Interviewer: An arginine on a target helix meets an aspartate from our nanobody. The target is a plasmid stabilization protein from Hyphomicrobiales: MRAVVFTHHARSDLRRIMRFIARRSRSKALAETFIAAALARCHRMAVRATEVGRPRPDLGPGYRSLPFGRYLIIHCYEPDRLVIVRILSAYLNADPNAIRAADDDPDDA

The starting nanobody is: QVQLVESGGGLVQAGGSLRLSCAASGFTSNALIMAWYRQAPGKEREWVAAIVMVDGTTKYADSVKGRFTISRDNAKNTVYLQMNSLKPEDTAVYYCYVLASGDYWGQGTQVTVSA

Co-folded model of the target and the binder:
Amino acid sequence: MRAVVFTHHARSDLRRIMRFIARRSRSKALAETFIAAALARCHRMAVRATEVGRPRPDLGPGYRSLPFGRYLIIHCYEPDRLVIVRILSAYLNADPNAIRAADDDPDDA
Amino acid sequence: QVQLVESGGGLVQAGGSLRLSCAASGFTSNALIMAWYRQAPGKEREWVAAIVMVDGTTKYADSVKGRFTISRDNAKNTVYLQMNSLKPEDTAVYYCYVLASGDYWGQGTQVTVSA
Repeated sequence: MRAVVFTHHARSDLRRIMRFIARRSRSKALAETFIAAALARCHRMAVRATEVGRPRPDLGPGYRSLPFGRYLIIHCYEPDRLVIVRILSAYLNADPNAIRAADDDPDDA
Repeated sequence: QVQLVESGGGLVQAGGSLRLSCAASGFTSNALIMAWYRQAPGKEREWVAAIVMVDGTTKYADSVKGRFTISRDNAKNTVYLQMNSLKPEDTAVYYCYVLASGDYWGQGTQVTVSA
């Protein structure tokens, strides 16, 4: 069983999604419900025997993307963990530079 | 263009049941969340129940948990709210809400629960 690890950028992505839903719906509960569903999906991805999602060699070795509604869960499987790298809108047109170039915190050390 | 049509409201005695429907049309992509809100006279609109469209995850306000059930029928582009064990304090206009690329509200359906 792999542990789920979120990068700093993935955590920032989740906060951005949460704020978007909370503002548009005027409901913290709806936002929290969607985030909980996304987290549960990530944990189910870590438990599966097979690696899920479309391979993304354009983003680098080991990268995969999995749709979740209108978002893509960009992730990498490692022997003991599943690393969630980004959670971005599917309409972003997965430009590797746009996906790697977060404009928030520049590192996750 | 997006249209939401609620139905199923009405007058019912306390302890009774109603089932609300929200038929959605004009969407070109799947919604993120559909939800029911309600507004009693002189009160702020409040969230009642939500369903995450991609996986069916649900959540309920504490005041309705155990009595109300939200569900979806993707073939009909419809969400339902089954309301059981109704109380006078459930009296309100009930609104369907959809969050997709934008957000959309129905026109509302009146639910009246008499003592």

How should we read what follows?

Designer: Every structure and binding outcome is a computational estimate, not a measurement. Numbering runs sequentially along each chain, without an antibody scheme. That arginine is the target's Arg24, paired with binder Asp103. Replacements are always in the binder, and each mutant is compared with the best design so far.

Interviewer: If we make p.Tyr97Val, do we lose affinity?

Designer: Yes, predicted affinity falls sharply. Tyr97, in CDR3, hydrogen-bonds to the backbone of target Arg24 and Ser25 and rests against Ser25 and Leu30. Valine yields no reliable complex, perhaps because it lacks the reach.

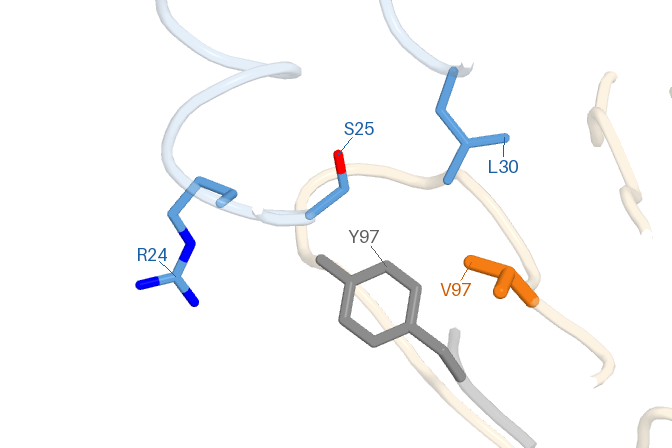
Position 97 in p.Tyr97Val by target Arg24, Ser25 and Leu30, with the old side chain gray, the new orange and the target blue. The close-ups each come from a single predicted structure, whose polar contacts are dashed; the description keeps to bonds found in a majority of the models.

Interviewer: True or false: p.Tyr97Arg+p.Gly102Leu would boost affinity.

Designer: False; computed affinity drops steeply, with no trustworthy docking. Arginine puts positive charge near target Arg24, while leucine adds bulk where CDR3's glycine only grazes that residue. Either could be responsible.

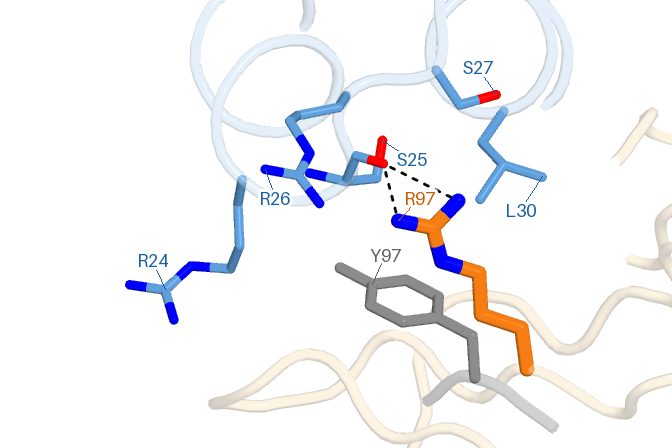
The p.Tyr97Arg replacement beside target Arg24, Ser25, Arg26, Ser27 and Leu30.

Interviewer: Would p.Asp103Asn hurt how this binder sticks?

Designer: Yes, it's predicted to hurt. The salt bridge from CDR3 to target Arg24 gives way to packing and a hydrogen bond to its backbone. Binder framework residue Tyr37 also loses target Leu30, so charge may not be the whole story.

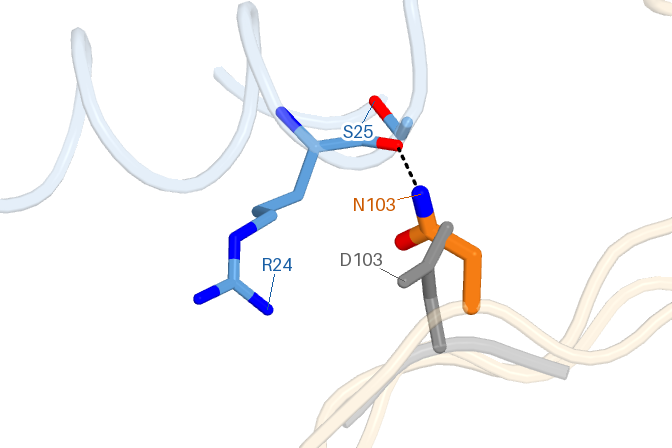
The p.Asp103Asn replacement with target Arg24 and Ser25.

Interviewer: How does p.Leu32Ile+p.Gly102Asp stack up?

Designer: Ahead in predicted binding, so both replacements carry forward. In CDR1, Leu32 touches target Phe34, Arg70 and Tyr71; isoleucine keeps Phe34 but otherwise meets Phe68 and Gly69. Asp102 adds a salt bridge to target Arg24.

The binder also shifts. Its Ile33 gains target Thr33 and its Tyr37 gains packing against Ser25 and Ser27, while its Ala35 and Ala50 leave target Leu30 and its Val52 leaves Thr33. Neither replacement can take sole credit.

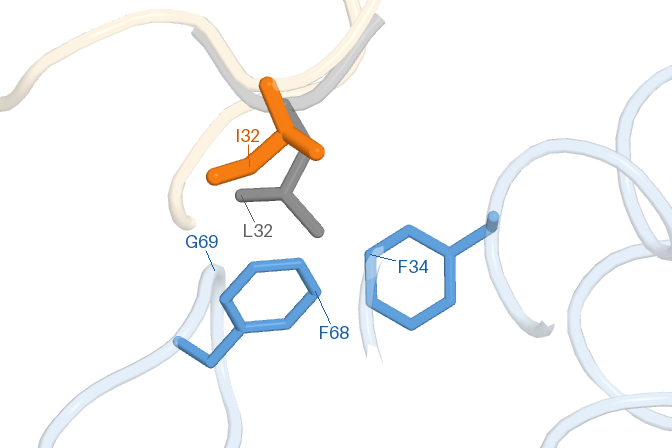
The p.Leu32Ile replacement near target Phe34, Phe68 and Gly69, with the old binder laid onto the new pose.

Interviewer: Do we lose affinity with p.Asp55Ser+p.Leu99Gln?

Designer: Yes, modelled affinity falls. CDR2's Asp55 skims target Arg44, whereas serine finds no lasting partner. CDR3's Leu99 lies against target Ile21 and Phe34; glutamine keeps only Phe34. Binder Tyr37 and Tyr97 lose packing too. A polar amide may suit this greasy patch poorly, but the two effects are entangled.

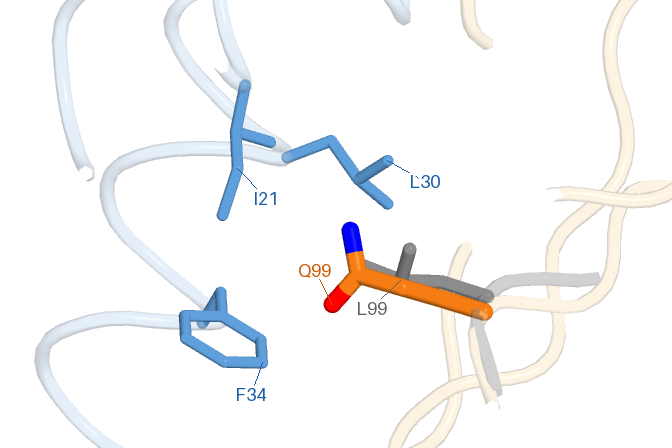
The p.Leu99Gln replacement among target Ile21, Leu30 and Phe34.

Interviewer: True or false: p.Tyr97Ser would raise affinity.

Designer: False; expected affinity plunges, and no convincing pose emerges. Serine offers a hydroxyl but presumably cannot replace the ring lying against target Ser25 and Leu30.

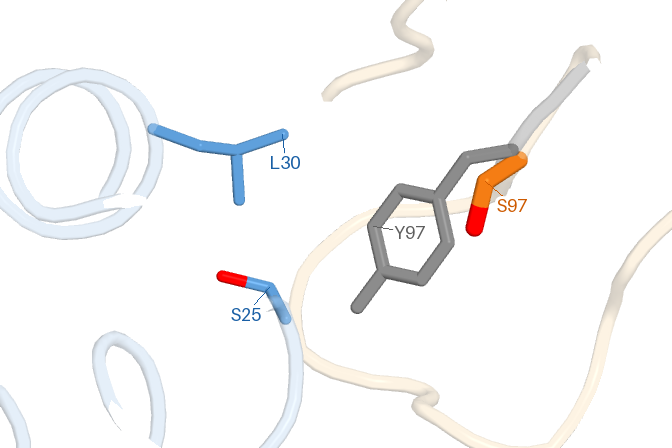
The p.Tyr97Ser mutant laid onto the earlier pose, with target Ser25 and Leu30.

Interviewer: Would p.Ala100Ser weaken binding?

Designer: No, the prediction shows no real effect. Either side chain at this CDR3 position merely brushes the target loop at Gly69 and Arg70, so the hydroxyl apparently adds nothing. Alanine stays.

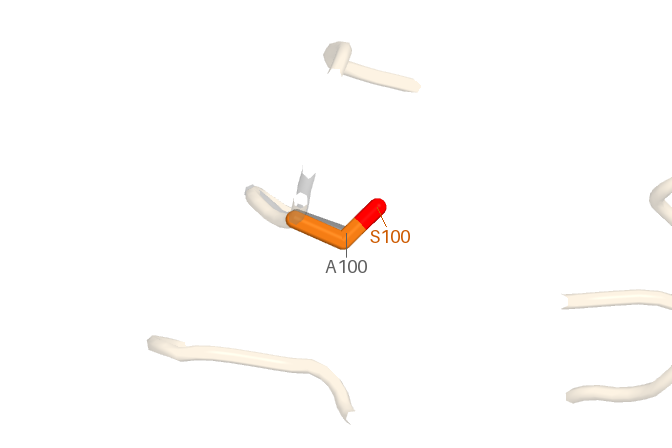
The p.Ala100Ser replacement, with no target residue near enough to draw.

Interviewer: How does p.Ile32Tyr compare with the best design so far?

Designer: Far behind in computed binding. Isoleucine nestles against target Phe34, Phe68 and Gly69, while tyrosine gives no dependable arrangement. The ring is probably too large for that space.

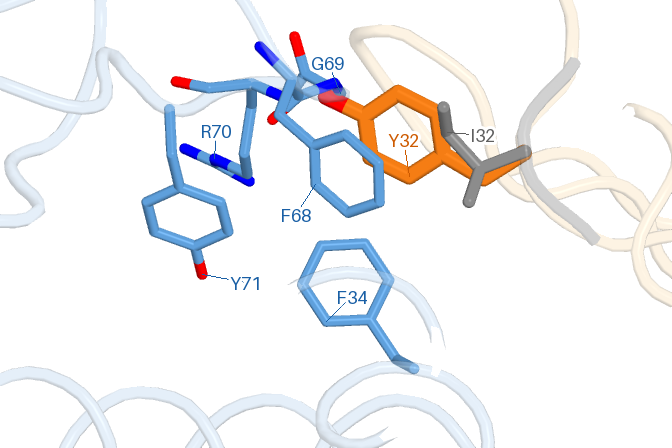
The p.Ile32Tyr mutant laid onto the earlier pose, with target Phe34, Phe68, Gly69, Arg70 and Tyr71.

Interviewer: If we make p.Asp103Asn now, with Asp102 alongside, do we lose affinity?

Designer: Yes, predicted affinity falls a long way. Aspartate packs and pairs with target Arg24; asparagine hardly reaches it. Binder Tyr37, Tyr97 and Leu99 also lose packing on target Leu30, Ser25 and Ile21, respectively. That wider loosening may explain the size of the drop.

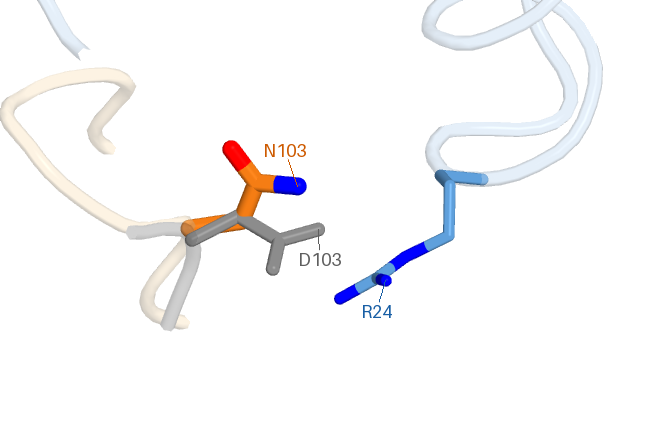
The p.Asp103Asn replacement beside target Arg24.

Interviewer: True or false: p.Ala100Gly would boost affinity.

Designer: True, modelled affinity goes up, and we keep it. Alanine's glancing contact becomes a hydrogen bond between the binder's backbone and that of target Arg70. Glycine plausibly lets the loop approach in a way that alanine and serine hinder.

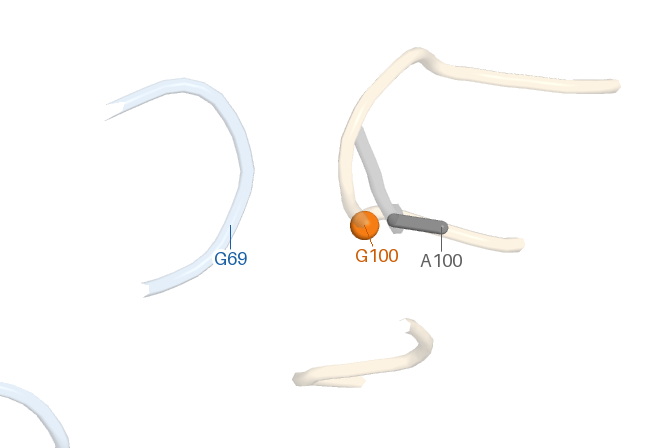
The p.Ala100Gly replacement near target Gly69.

Interviewer: Would p.Ala35Pro hurt binding?

Designer: Yes, it's expected to. Proline at this CDR1 position packs against target Leu30, which alanine only skims, and binder Leu99 gains Leu30 while binder Glu44 pairs with target Arg26. But binder Tyr97 loses target Ser25 and Leu30, and binder Ser101 loses a backbone hydrogen bond with target Tyr91. The new contacts seemingly fail to compensate.

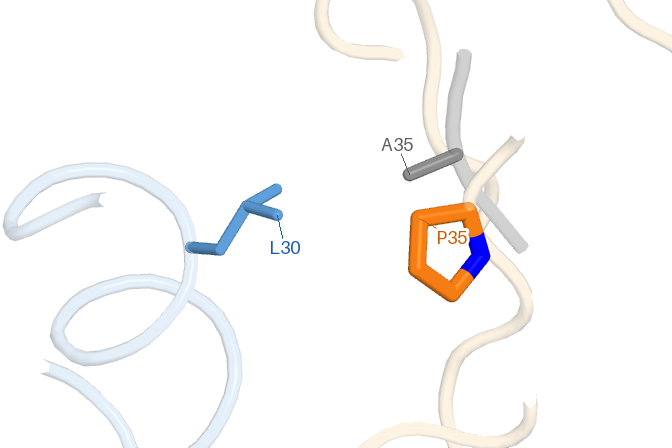
The p.Ala35Pro replacement against target Leu30.

Interviewer: How does p.Tyr97Arg stack up on its own?

Designer: Far behind, by prediction. Tyrosine's packing on target Ser25 and Leu30 disappears, and the new positive charge sits near target Arg24. Binder Leu99 trades target Ile21 for Leu30, and the Glu44 gain and Ser101 loss recur. Repulsion probably contributes, though valine and serine suggest that losing the ring is costly in itself.

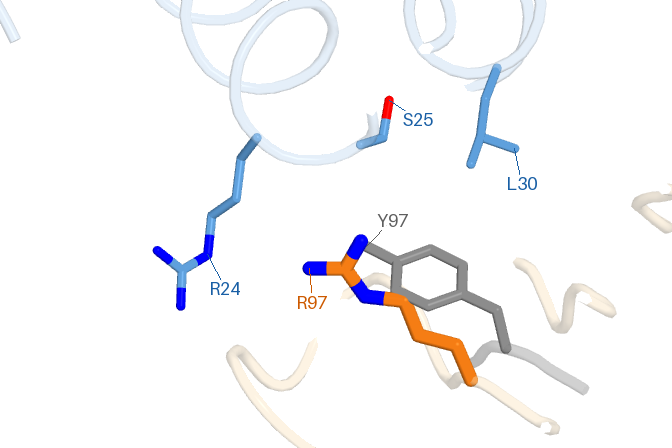
The p.Tyr97Arg replacement with target Arg24, Ser25 and Leu30.

Interviewer: If we make p.Val54Asp, do we lose affinity?

Designer: No, we're predicted to gain it, and this becomes the best design so far. CDR2's valine scarcely meets target Arg44. Aspartate packs against it and forms salt bridges with both Arg41 and Arg44. These arginines sit about a helical turn apart, which likely lets one carboxylate serve both.

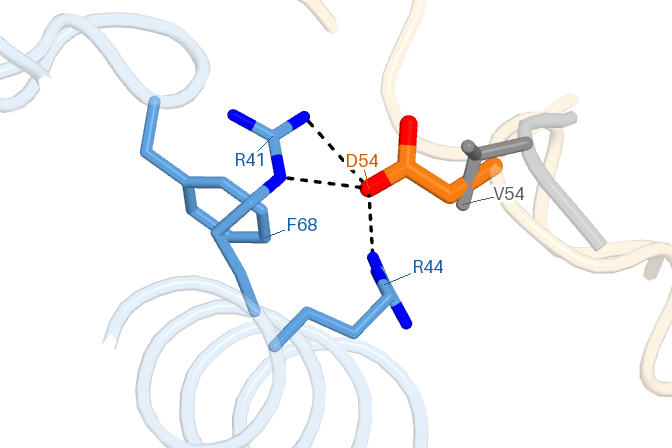
The p.Val54Asp replacement with target Arg41, Arg44 and Phe68.

Interviewer: True or false: p.Ser101Gln would improve affinity.

Designer: False; computed affinity stays level, so serine remains. Both residues at this CDR3 position only graze target Gly69 and Arg70. Binder Asp102 loses its salt bridge to target Arg24 without evident cost, which the contacts don't explain.

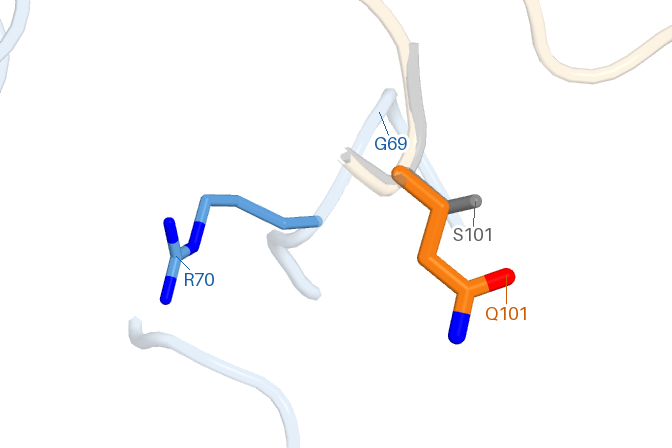
The p.Ser101Gln replacement near target Gly69 and Arg70.

Interviewer: Would p.Val52Phe hurt how the binder sticks?

Designer: Yes, it's predicted to hurt badly. CDR2's valine sits against target Ala37, and phenylalanine produces no credible complex. There is probably too little room for a ring against that helix.

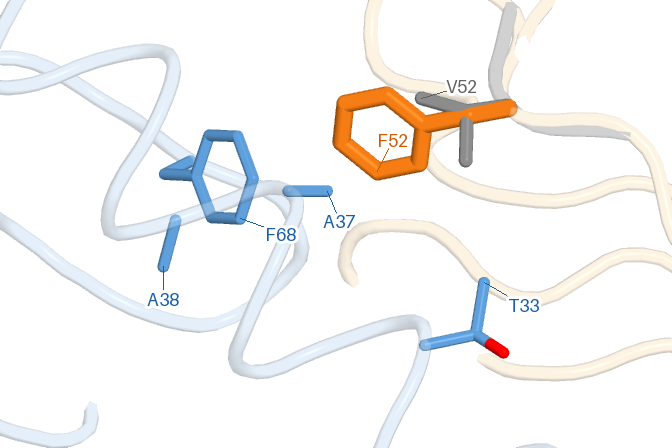
The p.Val52Phe mutant laid onto the earlier pose, with target Thr33, Ala37, Ala38 and Phe68.

Interviewer: Where does p.Ile32Asp+p.Val52Phe stand?

Designer: Far behind in modelled binding, again without a reliable pose. Aspartate puts charge where isoleucine meets target Phe34 and Phe68, which looks unfavorable. However, p.Val52Phe alone already brings a large drop, so aspartate's share is unknown.

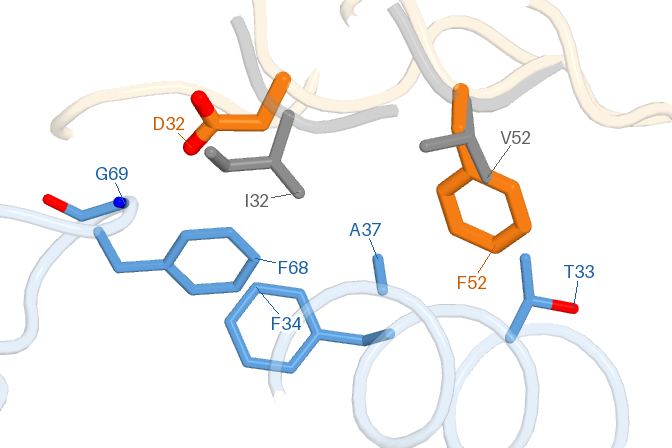
The p.Ile32Asp+p.Val52Phe mutant laid onto the earlier pose, with target Thr33, Phe34, Ala37, Phe68 and Gly69.

Interviewer: Do we lose affinity with p.Asp103Thr?

Designer: No, predicted affinity holds, and aspartate stays. Threonine gives up the salt bridge and packing with target Arg24, leaving only a faint touch. So that bridge seems dispensable here, and lost charge alone cannot account for asparagine's results. Threonine's shape or the intervening replacements may matter; the contacts don't settle it.

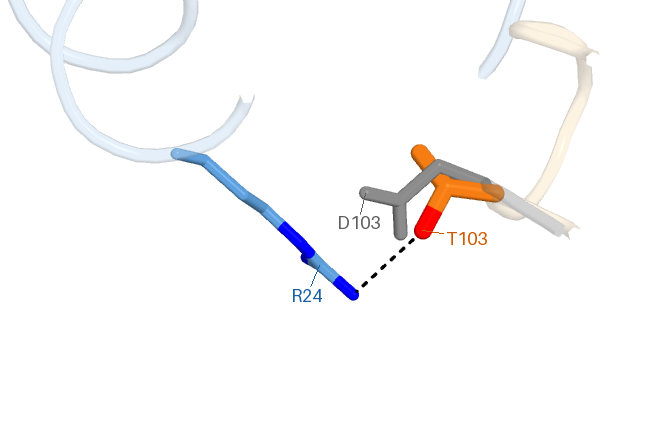
The p.Asp103Thr replacement beside target Arg24.

Interviewer: Which design comes out best overall?

Designer: The one carrying p.Leu32Ile+p.Val54Asp+p.Ala100Gly+p.Gly102Asp, with a confidently modelled interface and far better predicted binding than the start: QVQLVESGGGLVQAGGSLRLSCAASGFTSNAIIMAWYRQAPGKEREWVAAIVMDDGTTKYADSVKGRFTISRDNAKNTVYLQMNSLKPEDTAVYYCYVLGSDDYWGQGTQVTVSA

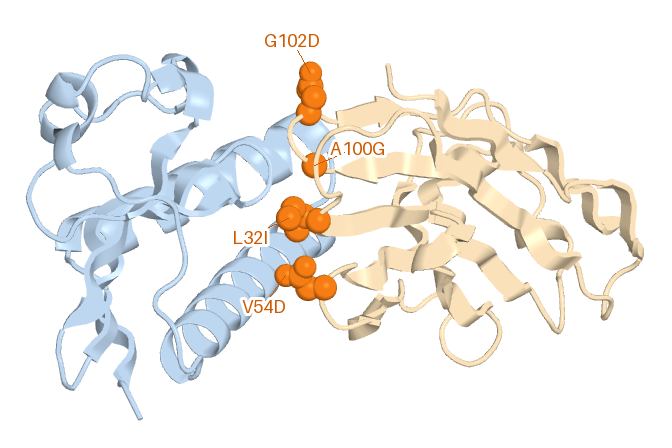
The final complex, with the target pale blue, the binder pale orange and side chains differing from the start as orange spheres.

Interviewer: What does this target want from a binder?

Designer: The predictions favor a snug hydrophobic center flanked by acidic residues. Binder Tyr97 covers target Ser25 and Leu30, helped nearby by framework Tyr37 and Trp47. Aliphatic side chains at binder positions 32, 33 and 99 surround target Phe34, and compact Val52 fits against target Ala37. Glycine at binder position 100 allows a backbone bond to target Arg70.

At the edges, binder Asp54 engages target Arg41 and Arg44, with binder Asp55 also pairing with Arg44. Binder Asp102 and Asp103 meet target Arg24, though either bridge can be lost in some mutants without predicted cost.

In the binder, the predictions argue against small or positive residues at 97, aromatic rings at 32 or 52, proline at 35 and asparagine at 103.